The target was a cyanobacterial protein containing a Phage-Barnase-EndoU-ColicinE5/D-RelE like nuclease 2 domain. Its site consisted mostly of loops and strands and included the end of the chain.

Target sequence: MLNVVTSVNGVTIRLTEERWSHILEQHPELEGCQTLILATVESPERVLAGGNGQLIAVQSISEGKWLLVVYREIETQDVIEDGFIVTAFFNKRLRYLEGKKQIWP

Starting binder, a nanobody of 119 residues: EVQLLESGGGEVQPGGSLRLSCAASGFPVSKYIMSWYRQAPGKQREWVSVISPTGIIAYAESVKGRFTISRDNAKNTLYLQMSSLRAEDTAVYYCAKTYRDEGGYYDYWGQGTLVTVKP

The predicted pose of the binder on its target:
């Protein structure tokens, strides 16, 4: 099973088994959506900065429904080396993104 | 020290063409999200185009099909080829580097180059 993708910053982003289990526990409606979550990080419609190194990839799923994937890019000794998906969820409103810096496109 | 120096602006007739350059120093353009923005008098700065480290490109709808972003990694330079220019393209054009510092994401801006499209 593919569990890594490359972000818009060119950074390798992993979806670990631990994080996937956490996502399904919190958001059981995402069962079967692992590939969609990874694709959203790789080819998002938008990416916004969520603070403390968190990024939010956004992809429309249907009218009035979006997938939000929260991930981090890890900086080690002033170099961003890799990252990981923190969580994901469907959202019917994008007000969560208001005030955040858009870094993509 | 990071520097971005835009050039290539000028006056042009509607339908004309210009090529903007953004010479970068202090970092490789290939490793960062690089963008063009523009600001018309009295208006907010607006996004025009972007290229990612992996070569993914996007354009604002207002310029799609008329403008082309590219980069030359050996010369460490970003380009914007503009064609079919219109009066509404008149603006100061800026290149920008998106970078991360202490958990935040920021843009570093050049000084800009003026493009004037005259009747």
């Amino acid at each position: 099973m593919l569990n890594v993708v490359t972000s818009v910053n060119g950074v390798t982003i992993r979806l670990t088994e631990e994080r996937w289990s956490h996502i399904l526990e919190q958001h059981p409606e995402l069962e079967g959506c692992q590939t969609l979550i990874l694709a959203t990080v790789e080819s998002p419609e938008r990416v916004l900065a969520g603070g403390n190194g968190q990024l939010i990839a956004v992809q429309s799923i249907s009218e009035g429904k979006w997938l939000l994937v929260v991930y981090r890019e890890i900086e080690t000794q002033d170099v961003i080396e890799d990252g990981f998906i923190v969580t994901a969820f469907f959202n019917k409103r994008l007000r969560y993104l208001e005030g955040k810096k858009q870094i993509w496109p | 020290e990071v520097q971005l120096l835009e050039s290539g602006g000028g006056e042009v007739q509607p339908g004309g063409s210009l090529r903007l350059s953004c010479a970068a120093s202090g970092f490789p353009v290939s490793k960062y999200i690089m963008s063009w923005y523009r600001q018309a008098p009295g208006k907010q700065r607006e996004w025009v185009s972007v290229i990612s480290p992996t070569g993914i490109i996007a354009y604002a709808e207002s310029v799609k099909g008329r403008f082309t972003i590219s980069r030359d990694n050996a010369k460490n330079t970003l380009y914007l080829q503009m064609s079919s220019l219109r009066a509404e393209d008149t603006a100061v054009y800026y290149c920008a580097k998106t970078y991360r510092d202490e958990g935040g994401y920021y843009d570093y801006w050049g000084q800009g180059t003026l493009v004037t499209v005259k009747p």

Every structure and binding effect described here was predicted by computation, not measured. Numbering runs sequentially along each chain, without an antibody scheme.

Initially, the binder's first two binding loops, CDR1 and CDR2, gathered around target Val8, Asn9, Trp104 and Pro105, while CDR3 reached residues including Glu73, Lys101 and Ile103. Each new design was made from the best so far, called the working design.

The first design changed binder Ile33 to Asn and Arg100 to Phe, and was predicted to perform far worse than the start. Ile33 had packed against target Val8 and Trp104, while Arg100 had touched Ile80 and hydrogen-bonded to the Glu73 backbone. No reliable pose emerged. Either a polar group beside the tryptophan or the loss of a hydrogen-bond donor could have been responsible.

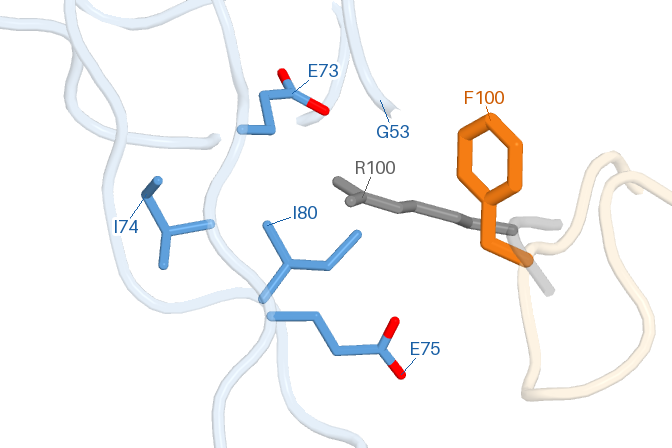
Binder Arg100 to Phe, overlaid on the earlier pose near target Glu73 and Ile80, with the old side chain gray, the new one orange and target residues blue. Here and below, any dashes link polar atoms that lie close in one sampled model; the text follows the consensus of the predictions, so the two can differ.

With Ala58 to Val in the binder's CDR2, predicted affinity improved. Alanine had only grazed target Pro105, whereas valine rested against both Trp104 and Pro105, suggesting that its extra methyl groups filled available space. Binder Thr54 also gained contact with target Thr6. This became the working design.

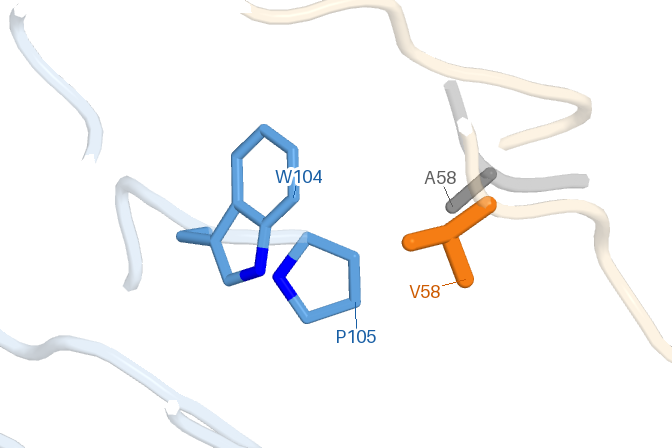
Binder Ala58 to Val beside target Trp104 and Pro105.

Changing binder Tyr105 to Leu and Tyr106 to Gln, both in CDR3, was expected to impair engagement severely. Tyr105 had lain against target Ala49, Leu55 and Ile103 and hydrogen-bonded to Glu73; Tyr106 had merely brushed Lys101. The variant could not be placed with confidence. Losing Tyr105 seemed the likelier cause, although the pair could not establish that.

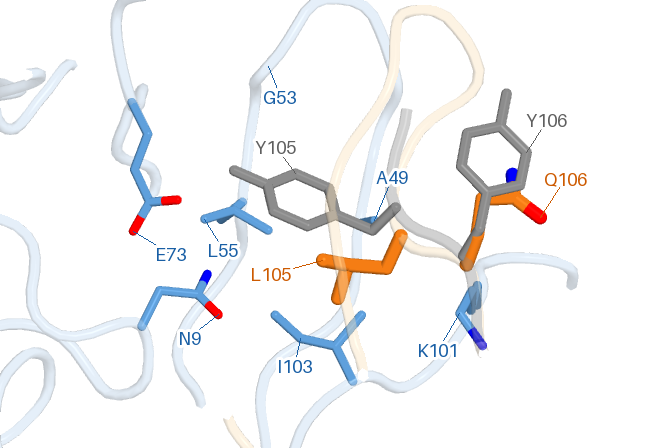
Binder Tyr105 to Leu and Tyr106 to Gln, overlaid on the earlier pose near target Leu55, Glu73 and Lys101.

The variant with binder Val50 to Phe performed far worse than the working design in the predictions. This CDR2 valine had nestled against target Trp104 and Pro105. Phenylalanine yielded no dependable pose, perhaps because its ring needed more room than the site offered.

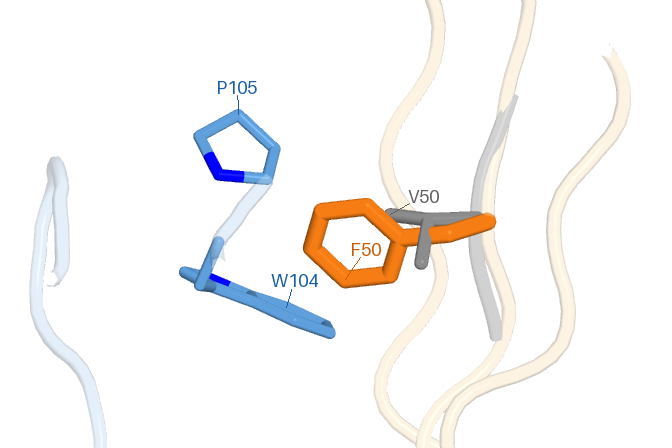
Binder Val50 to Phe, overlaid on the earlier pose beside target Trp104 and Pro105.

For binder Tyr105 to Val alone, computed affinity fell sharply. No convincing complex was found, so replacing this tyrosine was damaging even with Tyr106 intact. Valine has no hydroxyl to offer target Glu73 and was probably too short to cover Ala49, Leu55 and Ile103.

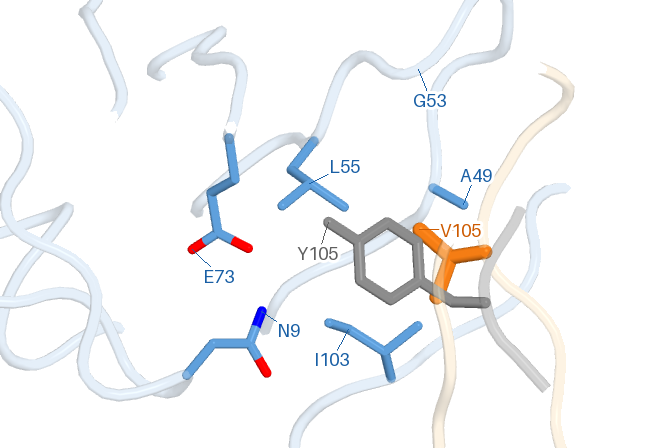
Binder Tyr105 to Val among target Ala49, Leu55, Glu73 and Ile103.

When the binder took on Thr98 to Leu and Tyr105 to Gln, its modelled engagement was greatly impaired. Thr98, in CDR3, had only skimmed target Ile103, and the new pose was uncertain. Glutamine can form hydrogen bonds but lacks the flat ring that Tyr105 had laid on the nonpolar patch. That loss may have sufficed, leaving the leucine's effect unknown.

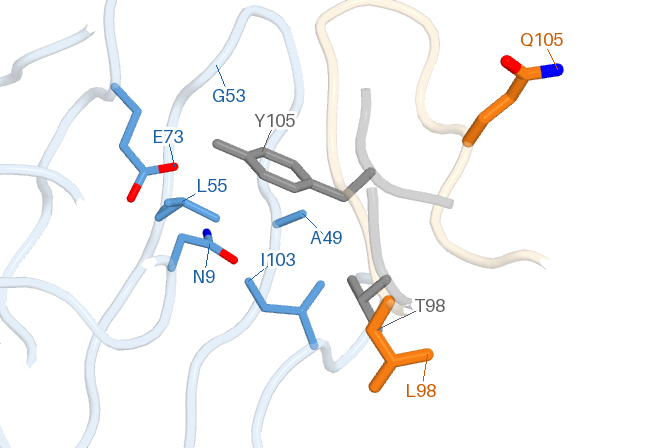
Binder Thr98 to Leu and Tyr105 to Gln, overlaid on the earlier pose near target Leu55, Glu73 and Ile103.

The design combining binder Tyr105 to Trp and Asp107 to Asn was predicted to perform worse than the working design. Tryptophan kept the nonpolar contacts and reached target Asn9 and Lys101, but lost the Glu73 hydrogen bond. Neutral Asn107 gave up the salt bridge to target Lys101. Hydrogen bonds from binder Arg100 and Gly103 to the backbones of target Glu73 and Gly53 also disappeared. Broader packing apparently could not repay these polar losses.

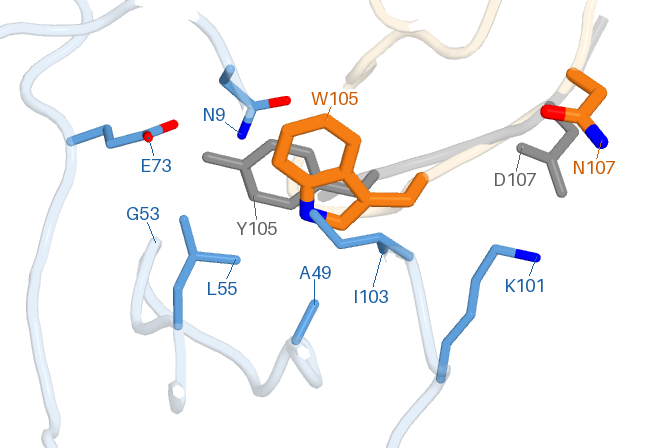
Binder Tyr105 to Trp and Asp107 to Asn near target Asn9, Glu73 and Lys101.

After Asp101 to Ser in the binder's CDR3, computed affinity rose. Neither residue touched the target consistently, so direct contacts did not explain the gain. Removing a negative charge may have suited a loop near target Glu73 and Glu75. Ser101 joined Val58 in the working design.

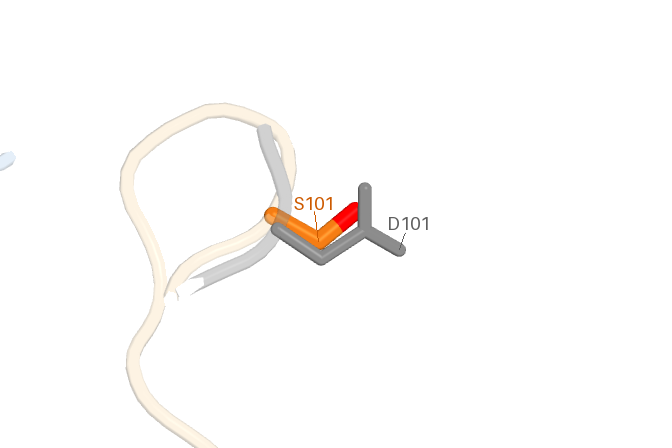
Binder Asp101 to Ser, with no target residue close enough to be drawn.

Mutating binder Arg100 to Tyr was expected to weaken engagement. In the working design, arginine had hydrogen-bonded to the target's Glu73 backbone, touched Glu75 and Ile80, and formed a salt bridge with Glu75. Tyrosine simply leaned on target Gly53. A flexible, positively charged donor seemed better suited to this acidic stretch, and arginine stayed.

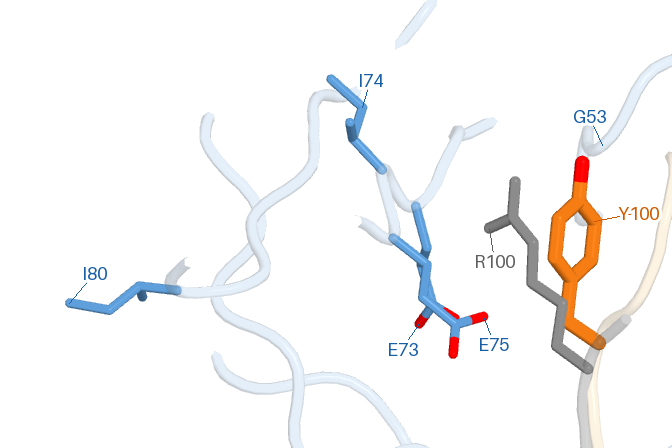
Binder Arg100 to Tyr near target Gly53, Glu73, Glu75 and Ile80.

Against the target, the binder with Ile33 to Leu and Ile56 to Lys was predicted to outperform the working design. In CDR1, Leu33 kept contact with target Trp104 and traded Val8 for Ile103. In CDR2, Lys56 retained the packing against Trp104 and added a hydrogen bond to the target's Glu42 backbone, as its long carbon chain and terminal amine allow. Neither mutation could be credited alone, and both were carried forward.

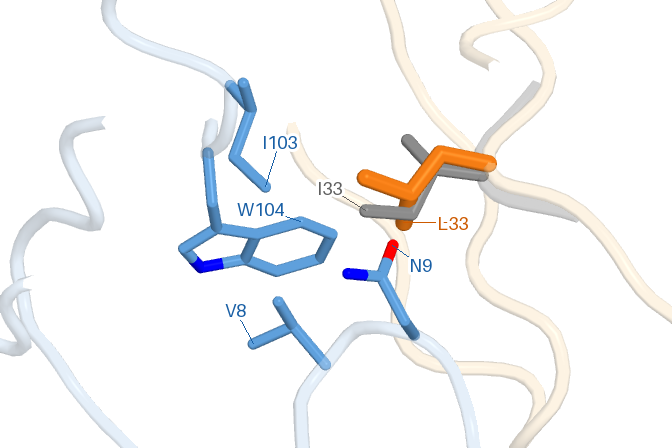
Binder Ile33 to Leu beside target Val8, Ile103 and Trp104.

With binder Lys56 to Tyr, predicted affinity diminished. Tyrosine still lay against target Trp104, but the bond to the Glu42 backbone was gone. This suggested that lysine's amine contributed something beyond packing, and Lys56 remained.

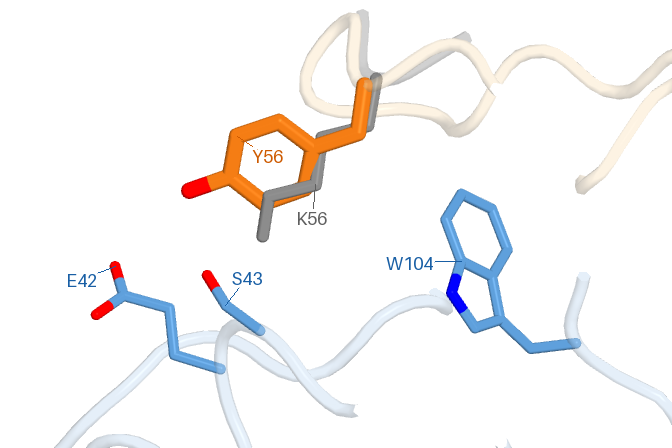
Binder Lys56 to Tyr near target Glu42, Ser43 and Trp104.

Giving the binder Pro53 to Ser and Asp107 to Gln badly impaired its modelled engagement. Pro53, in CDR2, had rested on target Asn9, and Asp107 had paired with Lys101. With no trustworthy pose to inspect, a loosened loop and a lost salt bridge were both plausible causes.

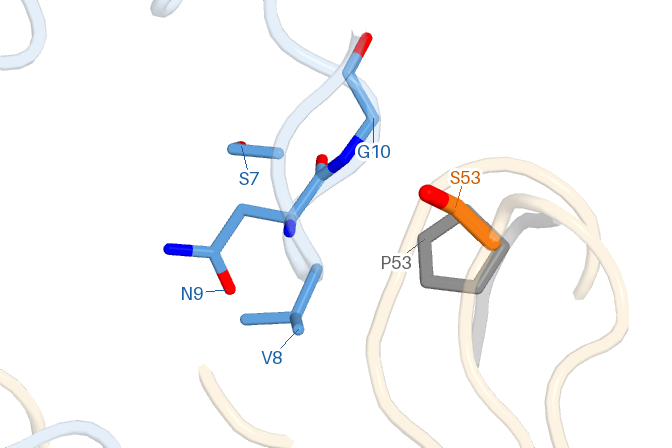
Binder Pro53 to Ser beside target Val8, Asn9 and Gly10.

The design with binder Val50 to Leu fared far worse than the working design in the predictions. Valine's fit against target Trp104 and Pro105 gave way to an uncertain pose. Leucine is only one carbon larger, so this result, together with the phenylalanine one, pointed to a tight limit on size or shape.

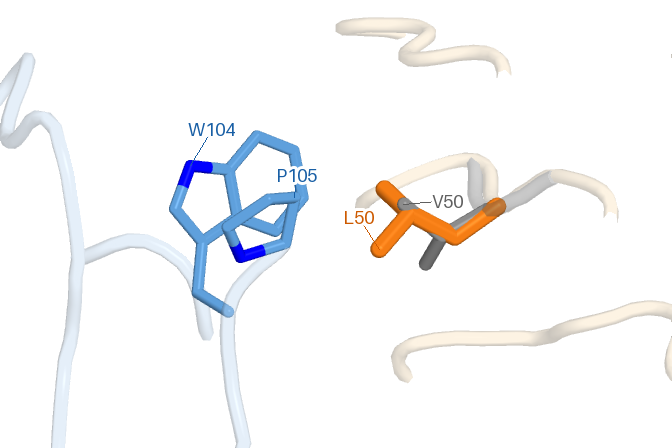
Binder Val50 to Leu, overlaid on the earlier pose beside target Trp104 and Pro105.

For binder Pro53 to Ile with Tyr106 to Phe, computed affinity dropped steeply. No pose was clear enough to show new contacts. Tyr106 had scarcely met target Lys101 and lost only a hydroxyl, so suspicion fell on replacing the proline beside target Asn9, though the effects were not separated.

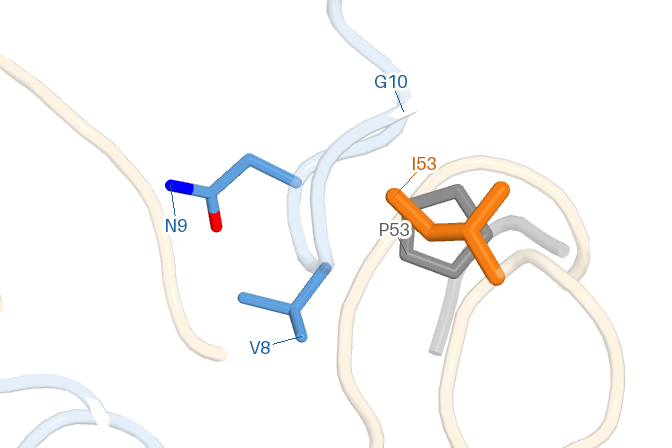
Binder Pro53 to Ile beside target Val8, Asn9 and Gly10.

On its own, binder Pro53 to Tyr was expected to weaken engagement greatly. Again the binder could not be placed reliably. Designs with small, branched and aromatic replacements had now all suffered, consistent with proline's rigid ring shaping CDR2 against target Asn9, although only this design isolated the position.

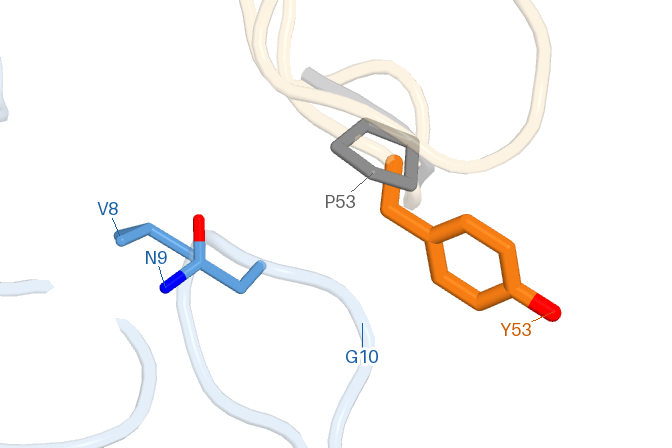
Binder Pro53 to Tyr beside target Val8, Asn9 and Gly10.

The variant with binder Leu33 to Arg was predicted to perform far worse than the working design. Leucine had covered target Ile103 and Trp104, and arginine produced no credible pose. Burying a charge against those nonpolar side chains was probably costly, echoing the earlier design containing polar Asn33.

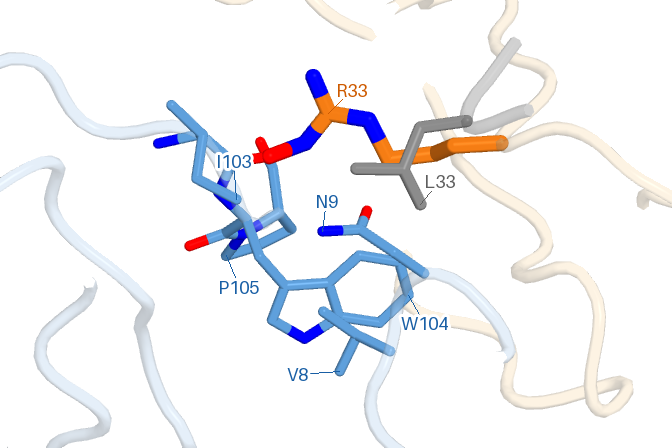
Binder Leu33 to Arg near target Val8, Ile103 and Trp104.

The best design overall carried Ile33 to Leu, Ile56 to Lys, Ala58 to Val and Asp101 to Ser. It was predicted to bind far better than the start, with a confidently modelled interface.

Final sequence: EVQLLESGGGEVQPGGSLRLSCAASGFPVSKYLMSWYRQAPGKQREWVSVISPTGKIVYAESVKGRFTISRDNAKNTLYLQMSSLRAEDTAVYYCAKTYRSEGGYYDYWGQGTLVTVKP

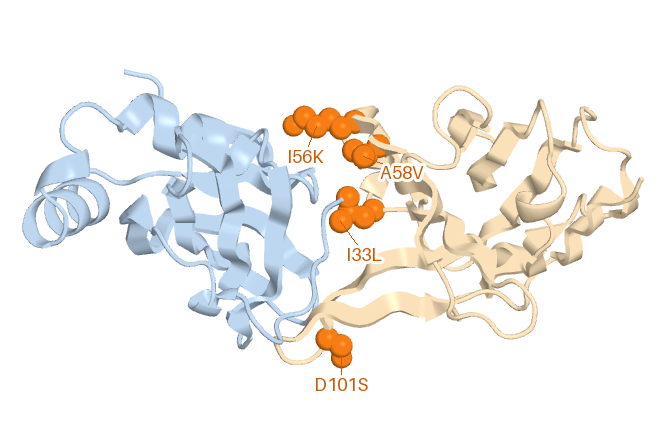
The whole final complex, with the target pale blue, the binder pale orange and side chains that differ from the start as orange spheres.

The predictions favored a closely fitted, largely nonpolar surface around target Ile103, Trp104 and Pro105. On the binder, that meant Leu33, Val50 and Val58, supported by Trp47, Ser52 and Thr98. They also favored proline at 53 against target Asn9, and lysine at 56 to combine packing with a bond to the target's Glu42 backbone.

In CDR3, they favored Tyr105, with its ring on the nonpolar patch and its hydrogen bond to target Glu73, and serine over aspartate at 101. Arg100 kept its bond to the Glu73 backbone, although in the final model it lacked the Glu75 salt bridge and lay near the like-charged target Arg72. Binder Gly103 bonded to the backbone of target Asn52 and Gly53, and Asp107 paired with target Lys101, a contact never tested alone. The changes to avoid, by these predictions, were extra bulk at 50, charged or possibly any polar residues at 33, tyrosine at 56 or 100, and replacement of Pro53 or Tyr105.